# Antibody Fv variants against dynein light chain Tctex-type 1

A glutamate projects from a helix of dynein light chain Tctex-type 1 from Spirotrichea, on a surface shared with neighbouring loops and strands. This protein is the target for a ranked series of antibody Fv variants, each made from the best design so far, called the working design. All structures and binding effects described here are predicted by computation, and none is measured.

Target sequence: MENMDDDMDFNSEQVQKVAQQAVELVVGSDNIVYQKDKVNQWCQQIIETCIKDLAKLQKPFKYAVTCIITQNNGSGLQTAATAYWETKKDGLISVQLGSATFYCIVTIFAMSI

Starting Fv: VH: QVQLQESGPGLVKPSETLSLTCTVSGFSITGSSWHWVRQAPGKGLEWLGVIEGGEYPLYNTPFTSRLTISVDTSKNQFSLKLSSVTAADTAVYYCARLSGLYFDHWGQGTLVTVSS VL: EIVLTQSPDFQSVTPKEKVTITCRASQSVGFLLHWYQQKPDQSPKLLIKHADTLLSGIPSRFSGSGSGTDFTLTINSLEAEDAATYYCQQKLFAYVTFGQGTKLEIK

Computed backbone of the complex, before any changes:
């Protein structure tokens, strides 16, 4: 059935869940407000969680993960991403979450091997 | 274990200030995200605003000029003040805790009627 | 602002039948869409978080699906106690929005 090939292809829902869960685990808890001295650690933890969980999918992809955390102070932030790649096999996902004090943006690029 | 309870006057005159307090037990007010949500009779849920970490308020756009949310850490309470009320502000008012991205605890709600 | 639009607004349903309620977001929220049940004179009760994760203690006849902009709450075999109003909710950024609600009544 075609689902065998689709199971090895980029699955945007699956990757989006990985990113969403990683962000919520690290910065979505009840106690998290923006803290300048901790945001680098939070970014690191989010990225590491994403990579670990993506590896568990055991699909033939290389992954690149970026994480941006910025203070929610009304200044606004726009991001964009693209890649020169195999459009039928490769893909990207961006997850954005925010609070009264910060925004978090995670982008995952999946590149078929 | 976390419990929230609204208190305050059930009747407010037009043009006056609606004032409610939510008493929180089982968790520190400085440790979470605390919200006010209201529901006009027969209508849907309307998010009013939040106070995060005990000091960072944010208000839904239609209420920015009339709404104040504040905290009393010594009493483990957070409060709502809505100024210049009209009959359109008649509603059941809920306080609620957001856990990450969804509300996991709600108060029982209190009806506030705006009437002469 | 992210607007959540539910369909239908109201539905009269027969016990034991399958009920489907939809929620459409004005922009993608990924899987960050949550469903609540509210019975008359009660506070809302969380049923499903993150589009498809059923909360502990919620009957298995409830399920959720969808991602991005289109989401569905399903009650596979409706029971009389399921007569209530159902809301979807998102908080992708700092602002929270709810759908307008779907009221289910028993025929």
């Amino acid at each position: 059935m075609e689902n065998m090939d689709d199971d090895m292809d980029f699955n945007s829902e699956q990757v989006q869940k990985v990113a969403q869960q990683a962000v919520e685990l690290v910065v979505g808890s009840d106690n998290i407000v923006y803290q300048k001295d901790k945001v680098n650690q939070w970014c690191q933890q989010i990225i590491e969680t994403c990579i670990k969980d993506l590896a568990k999918l055991q699909k033939p992809f290389k992954y690149a993960v970026t994480c941006i955390i910025t203070q929610n102070n009304g200044s606004g932030l726009q991001t964009a991403a693209t890649a020169y790649w195999e459009t039928k096999k490769d893909g990207l996902i961006s997850v954005q979450l925010g609070s009264a004090t910060f925004y978090c943006i995670v982008t995952i690029f999946a590149m078929s091997i | 274990q976390v419990q929230l309870q609204e208190s305050g006057p059930g009747l407010v005159k037009p043009s006056e200030t609606l004032s409610l307090t939510c008493t929180v037990s089982g968790f520190s007010i400085t440790g979470s995200s605390w919200h006010w949500v209201r529901q006009a009779p027969g209508k849907g849920l309307e998010w009013l605003g939040v106070i995060e970490g005990g000091e960072y308020p944010l208000y839904n756009t239609p209420f920015t000029s009339r709404l104040t949310i504040s905290v009393d850490t010594s009493k483990n309470q957070f409060s709502l003040k809505l100024s210049s009320v009209t009959a359109a502000d008649t509603a059941v008012y809920y306080c609620a805790r957001l856990s990450g991205l969804y509300f996991d605890h709600w108060g029982q709600g209190t009806l506030v009627t705006v009437s002469s | 602002e992210i607007v959540l639009t539910q369909s239908p607004d109201f539905q009269s349903v027969t016990p034991k039948e399958k009920v489907t309620i939809t929620c459409r977001a004005s922009q993608s929220v990924g899987f960050l869409l949550h469903w609540y049940q509210q019975k008359p004179d009660q506070s809302p009760k969380l049923l499903i978080k993150h589009a498809d994760t059923l909360l502990s203690g919620i009957p298995s006849r409830f399920s959720g699906s969808g991602s991005g902009t289109d989401f569905t709450l399903t009650i596979n075999s409706l029971e009389a106690e399921d007569a209530a109003t159902y809301y979807c909710q998102q908080k992708l950024f700092a602002y929270v929005t709810f759908g307008q609600g779907t009221k289910l009544e028993i025929k």

Binder residues carry the prefix H: for the heavy chain or L: for the light chain, while target residues have no prefix. Numbering runs sequentially along each chain and follows no antibody scheme.

## Step 1. L:A94->Y

The first edit replaces a small alanine in CDR-L3 with tyrosine. The starting design has no reliable placement on the target, so the alanine's contacts are unknown. The prediction for L:A94->Y: a worse binder. The variant cannot be placed reliably either, which leaves the loss unexplained.

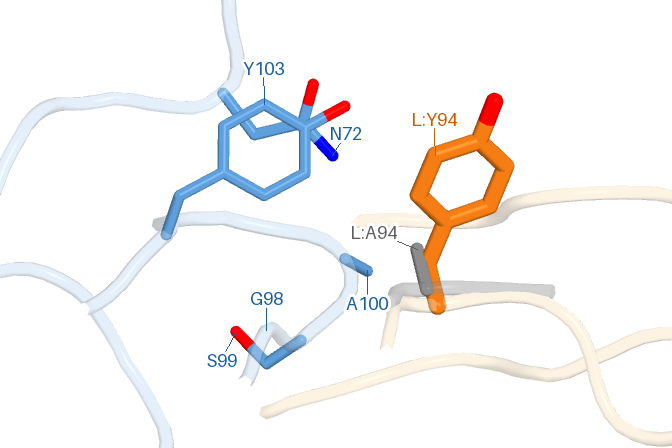
L:A94->Y, with the old side chain in gray, the new one in orange, and target residues N72, G98, S99, A100 and Y103 in blue. Only one of the repeated predictions is pictured each time, with dashes for its possible hydrogen bonds; only those that persist from model to model count as bonds in the text.

## Step 2. L:G30->H

Histidine replaces a CDR-L1 glycine whose partners are likewise undefined. For binding to the target, L:G30->H is predicted to be detrimental. No dependable complex emerges, although the loop may need the small size or backbone freedom of glycine.

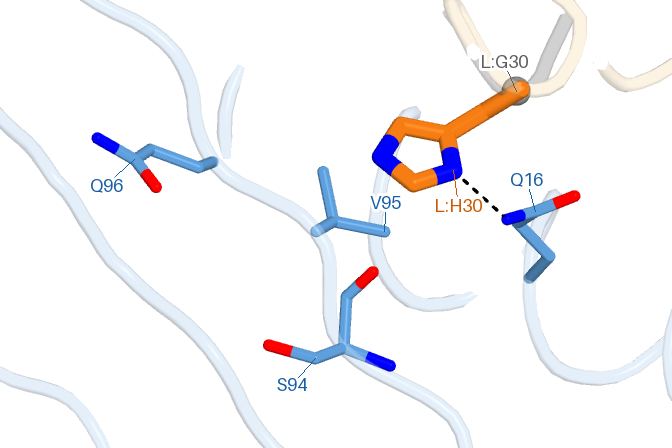
L:G30->H with target residues Q16, S94, V95 and Q96.

## Step 3. L:F31->W

The next CDR-L1 residue, also without assignable contacts, grows from phenylalanine to tryptophan. For the L:F31->W variant, predicted affinity relative to the working design falls. Its docking is too uncertain to show why, and the starting sequence remains the working design.

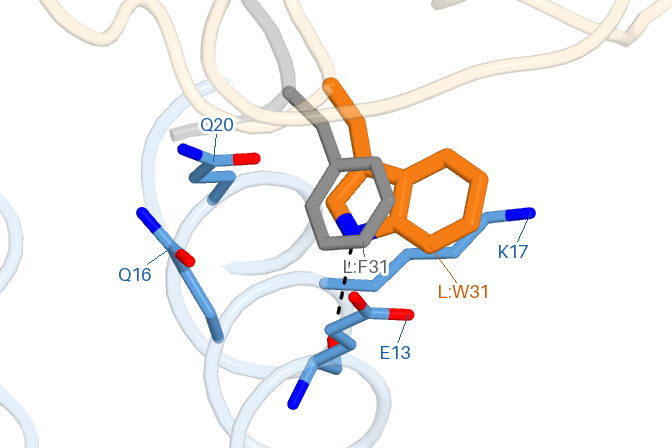
L:F31->W with target residues E13, Q16, K17 and Q20.

## Step 4. H:G31->R

In CDR-H1, a glycine with no established partner becomes a long, positively charged arginine. By the model's reckoning, the H:G31->R variant is a far stronger binder than the working design, and it is carried forward.

The Fv now adopts a defined position, with H:R31 forming a salt bridge to D30 in a target loop. This charge pair, which glycine cannot provide, probably helps anchor the heavy chain.

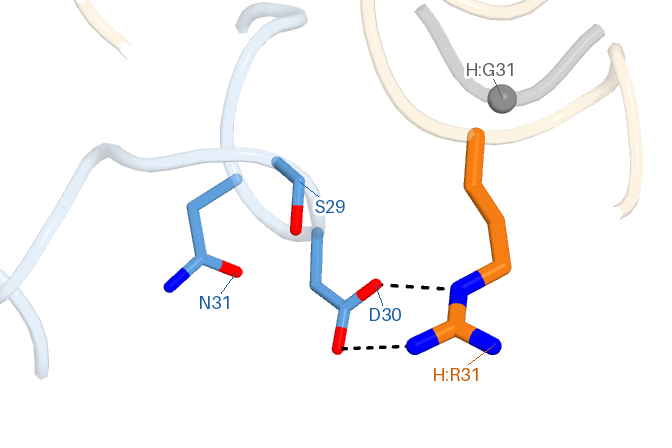
H:G31->R with target residues S29, D30 and N31.

## Step 5. H:L58->M and L:K91->S

H:L58 in CDR-H2 rests against target A100, and L:K91 in CDR-L3 hydrogen-bonds to the backbone of target G98. As a result of changing them to methionine and serine, respectively, computed affinity decreases, and neither edit is kept.

Methionine still meets A100, but serine only grazes G98. H:E52 also loses its packing against target I32, and L:H50 its hydrogen bond to target E24. Serine is plausibly too short to replace lysine, although the two edits cannot be judged separately.

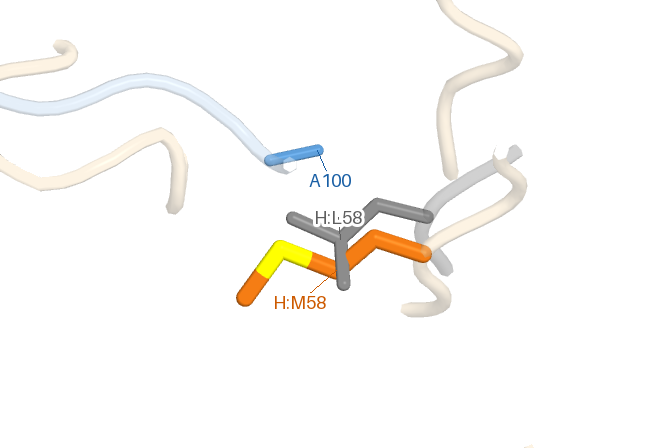
H:L58->M with target residue A100.

## Step 6. H:R31->S

The arginine paired with target D30 gives way to a short, neutral serine. The modelled result of H:R31->S: a worse binder. Serine finds no lasting partner, and L:L92 loses its packing against target L97. Together with step 4, this suggests that the position needs charge and reach as well as polarity. Arginine stays.

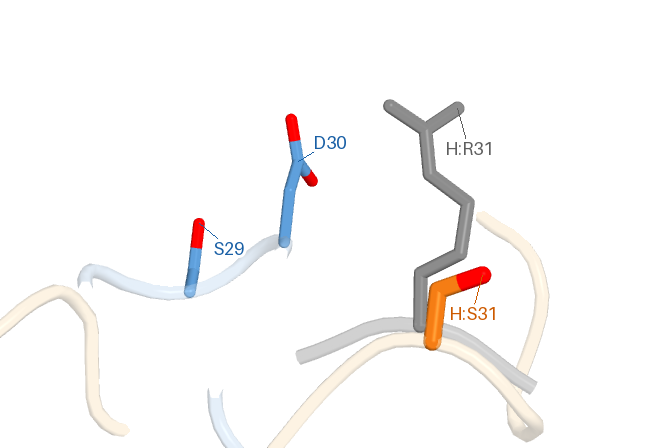
H:R31->S with target residues S29 and D30.

## Step 7. H:G53->L and L:H50->K

Leucine replaces a CDR-H2 glycine that brushes target I32 and V33, while lysine replaces the CDR-L2 histidine hydrogen-bonded to target E24. For binding to the target, the pair is predicted to be strongly detrimental and is set aside.

The variant no longer docks in a trustworthy way. Leucine may crowd the target loop, or lysine may fit poorly despite a charge complementary to E24. Either or both could be responsible.

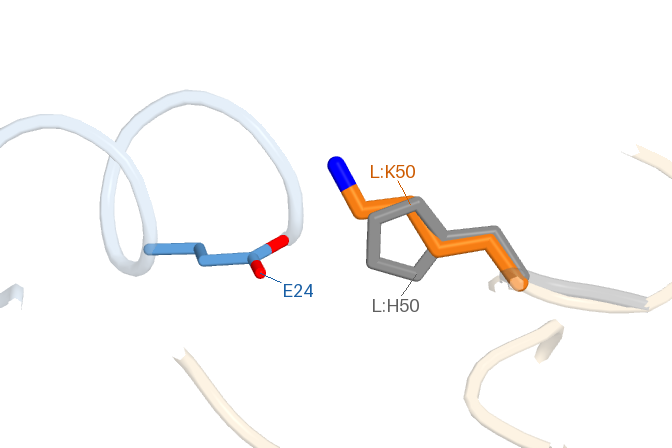
L:H50->K with target residue E24, the variant being laid onto the earlier design's pose.

## Step 8. H:G100->E and L:F93->W

H:G100 in CDR-H3, in marginal contact with target E24, becomes glutamate. L:F93 in CDR-L3, which lies against target Q96, becomes tryptophan. For this variant, expected affinity relative to the working design falls steeply, and both edits are dropped.

A well-defined complex is again lost. The new carboxylate could repel E24, and the larger ring could fit badly against the target strand, but neither effect is isolated.

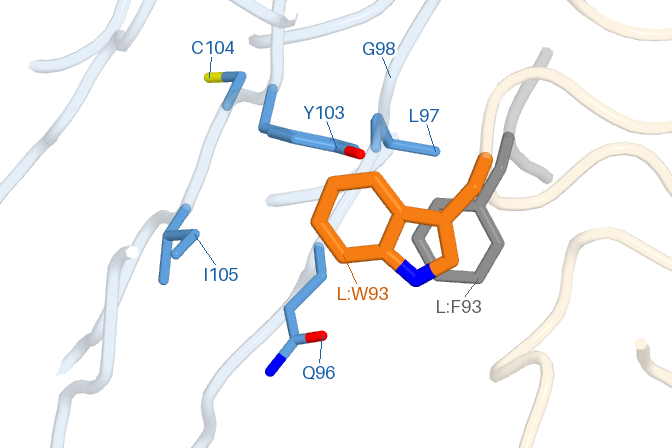
L:F93->W with target residues including Q96, L97, G98 and Y103.

## Step 9. L:G30->L

Leucine is tried at the CDR-L1 glycine, which in the working design lightly touches Q16 and Q20 on the target helix. By the model's reckoning, the L:G30->L variant is a far weaker binder than the working design.

It has no reliable binding orientation. Since histidine also fares poorly here, the likeliest reading is that bulky side chains crowd the helix or distort the CDR. Glycine is retained.

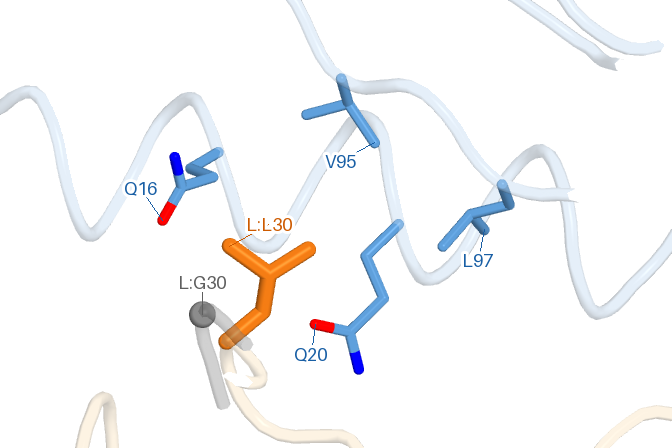
L:G30->L with target residues Q16, Q20, V95 and L97.

## Step 10. H:L101->S and H:Y102->R

Two adjacent CDR-H3 residues change together: a leucine packed against target E24 becomes serine, and a tyrine-type aromatic ring that scarcely reaches E24 gives way to arginine. As a result of these edits, predicted affinity increases greatly, and both enter the working design.

H:S101 hydrogen-bonds to E24 through its backbone and its side chain, and H:R102 adds a salt bridge. Elsewhere, H:S99 gains a hydrogen bond to target S29, L:L32 meets E24, and L:F93 packs against target L97 as L:L92 ceases to. Hydrogen-bond donors and a positive charge probably suit the carboxylate much better than a hydrocarbon neighbour does, though the credit belongs to the pair.

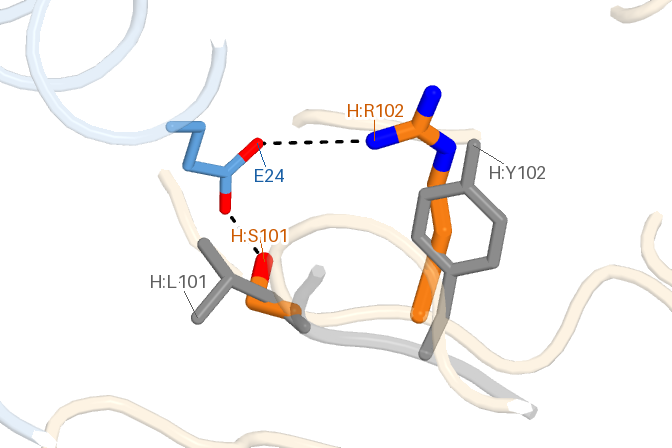
H:L101->S and H:Y102->R with target residue E24.

## Step 11. L:L92->F

Phenylalanine replaces a CDR-L3 leucine whose backbone hydrogen-bonds to that of target G98. The prediction for L:L92->F: essentially no change in binding. The new residue makes no persistent contact, and L:A94 loses its packing against target S99. However, the H:G100 backbone bonds to target S29 and L:F93 meets G98, so gains may offset losses. Leucine stays.

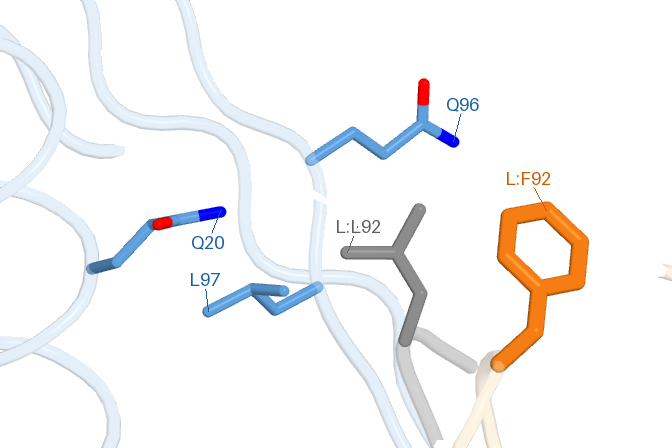
L:L92->F with target residues Q20, Q96 and L97.

## Step 12. H:L58->V

The CDR-H2 leucine resting on target A100 is shortened to valine. For binding to the target, H:L58->V is computed to be beneficial, and the variant becomes the working design.

Valine keeps the A100 contact, and L:L92 regains its packing against target L97. A compact side chain may let the Fv seat better, but leucine, methionine and valine all touch A100, so that contact alone does not explain the gain.

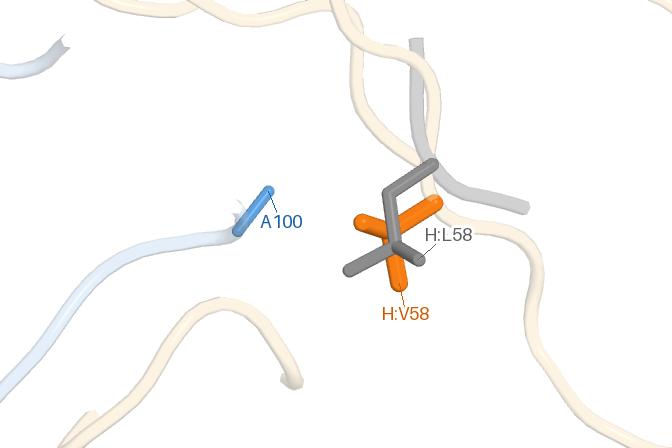
H:L58->V with target residue A100.

## Step 13. L:L92->F with H:V58 present

The phenylalanine edit is repeated now that L:L92 both packs against target L97 and bonds to the G98 backbone. For the L:L92->F variant, modelled affinity relative to the working design stays about level. Phenylalanine again lacks a stable partner, and H:V58 loses contact with target A100. The contacts do not explain why this costs so little. The working design is unchanged.

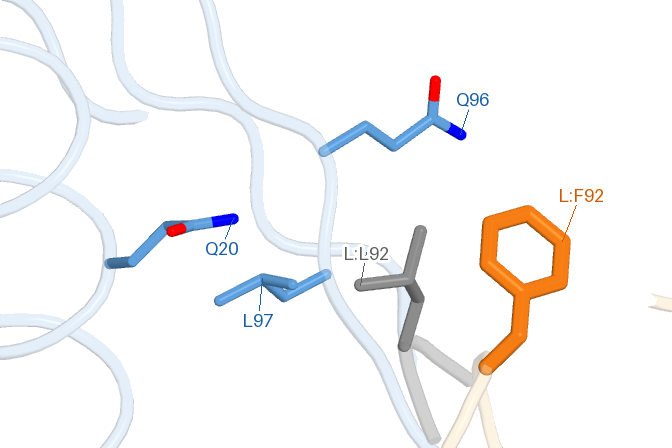
L:L92->F in this step, with target residues Q20, Q96 and L97.

## Step 14. L:S28->G

A CDR-L1 serine that only skims target Q16 is reduced to glycine. By the model's reckoning, the L:S28->G variant is about as good a binder as the working design. Glycine makes no consistent contact, which suggests a peripheral position with little to lose. The edit is not adopted.

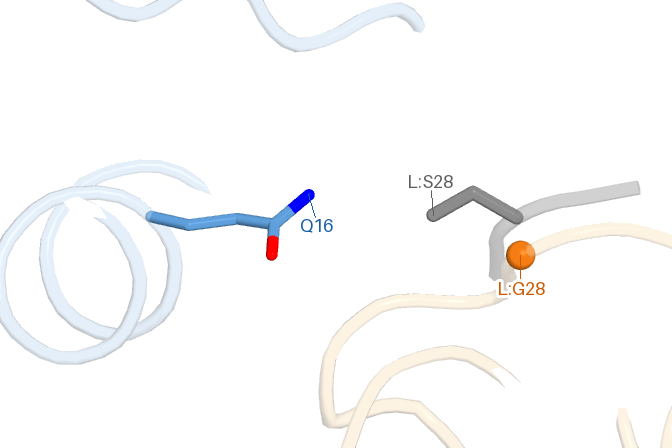
L:S28->G with target residue Q16.

## Step 15. H:R31->G and H:R102->Y

The arginines that form salt bridges with target D30 and E24 return to their starting identities. As a result of these edits, expected affinity decreases. H:G31 only brushes target S29 and D30, and H:Y102 holds no lasting contact. Losing the charge pairs is the probable cause, although their shares are not resolved here. Both arginines are kept.

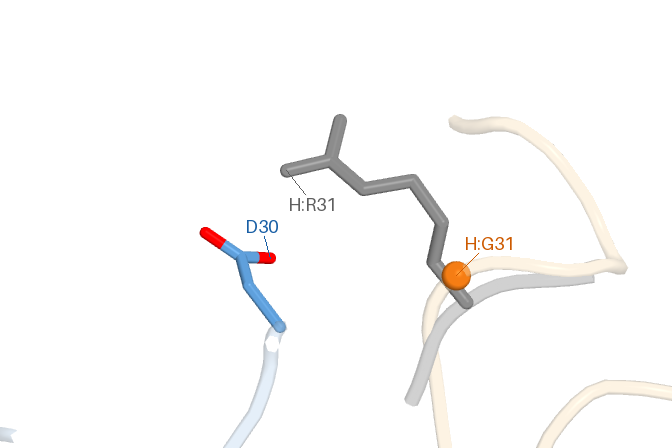
H:R31->G with target residue D30.

## The final design

The best design overall is that of step 12, which carries H:G31->R, H:L58->V, H:L101->S and H:Y102->R with an unchanged light chain. It is predicted to bind far better than the start, and its interface is modelled with confidence.

Final Fv: VH: QVQLQESGPGLVKPSETLSLTCTVSGFSITRSSWHWVRQAPGKGLEWLGVIEGGEYPVYNTPFTSRLTISVDTSKNQFSLKLSSVTAADTAVYYCARLSGSRFDHWGQGTLVTVSS VL: EIVLTQSPDFQSVTPKEKVTITCRASQSVGFLLHWYQQKPDQSPKLLIKHADTLLSGIPSRFSGSGSGTDFTLTINSLEAEDAATYYCQQKLFAYVTFGQGTKLEIK

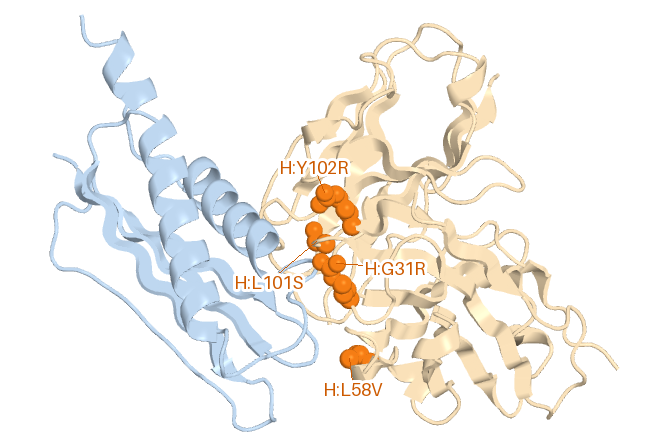
The final complex, with the target in pale blue, the binder in pale orange, and side chains that differ from the start as orange spheres.

## What the target wants from a binder

The predictions favor complementing two acidic target residues. D30 pairs with arginine at H:31, which outperforms both glycine and serine. E24, the helix glutamate, is served by a small hydrogen-bond donor at H:101 together with arginine at H:102, supported by L:H50.

Along the target segment from Q96 to A100, the favored design has a compact hydrophobic valine at H:58, a lysine at L:91 that reaches the G98 backbone, and phenylalanine at L:93. Other modelled contacts, including H:E52 with the A100 backbone, H:Y56 with V33 and T101, and the L:D52 salt bridge to K17, are untested by edits.

Glycine at L:28 and phenylalanine at L:92 are tolerated without predicted gain. The predictions argue against bulk at L:30 and, on evidence from the poorly placed starting design, against large rings added at L:31 or L:94. Leucine at H:53, lysine at L:50, glutamate at H:100 and tryptophan at L:93 are also best avoided, with the reservation that each is seen only as half of an unfavorable pair.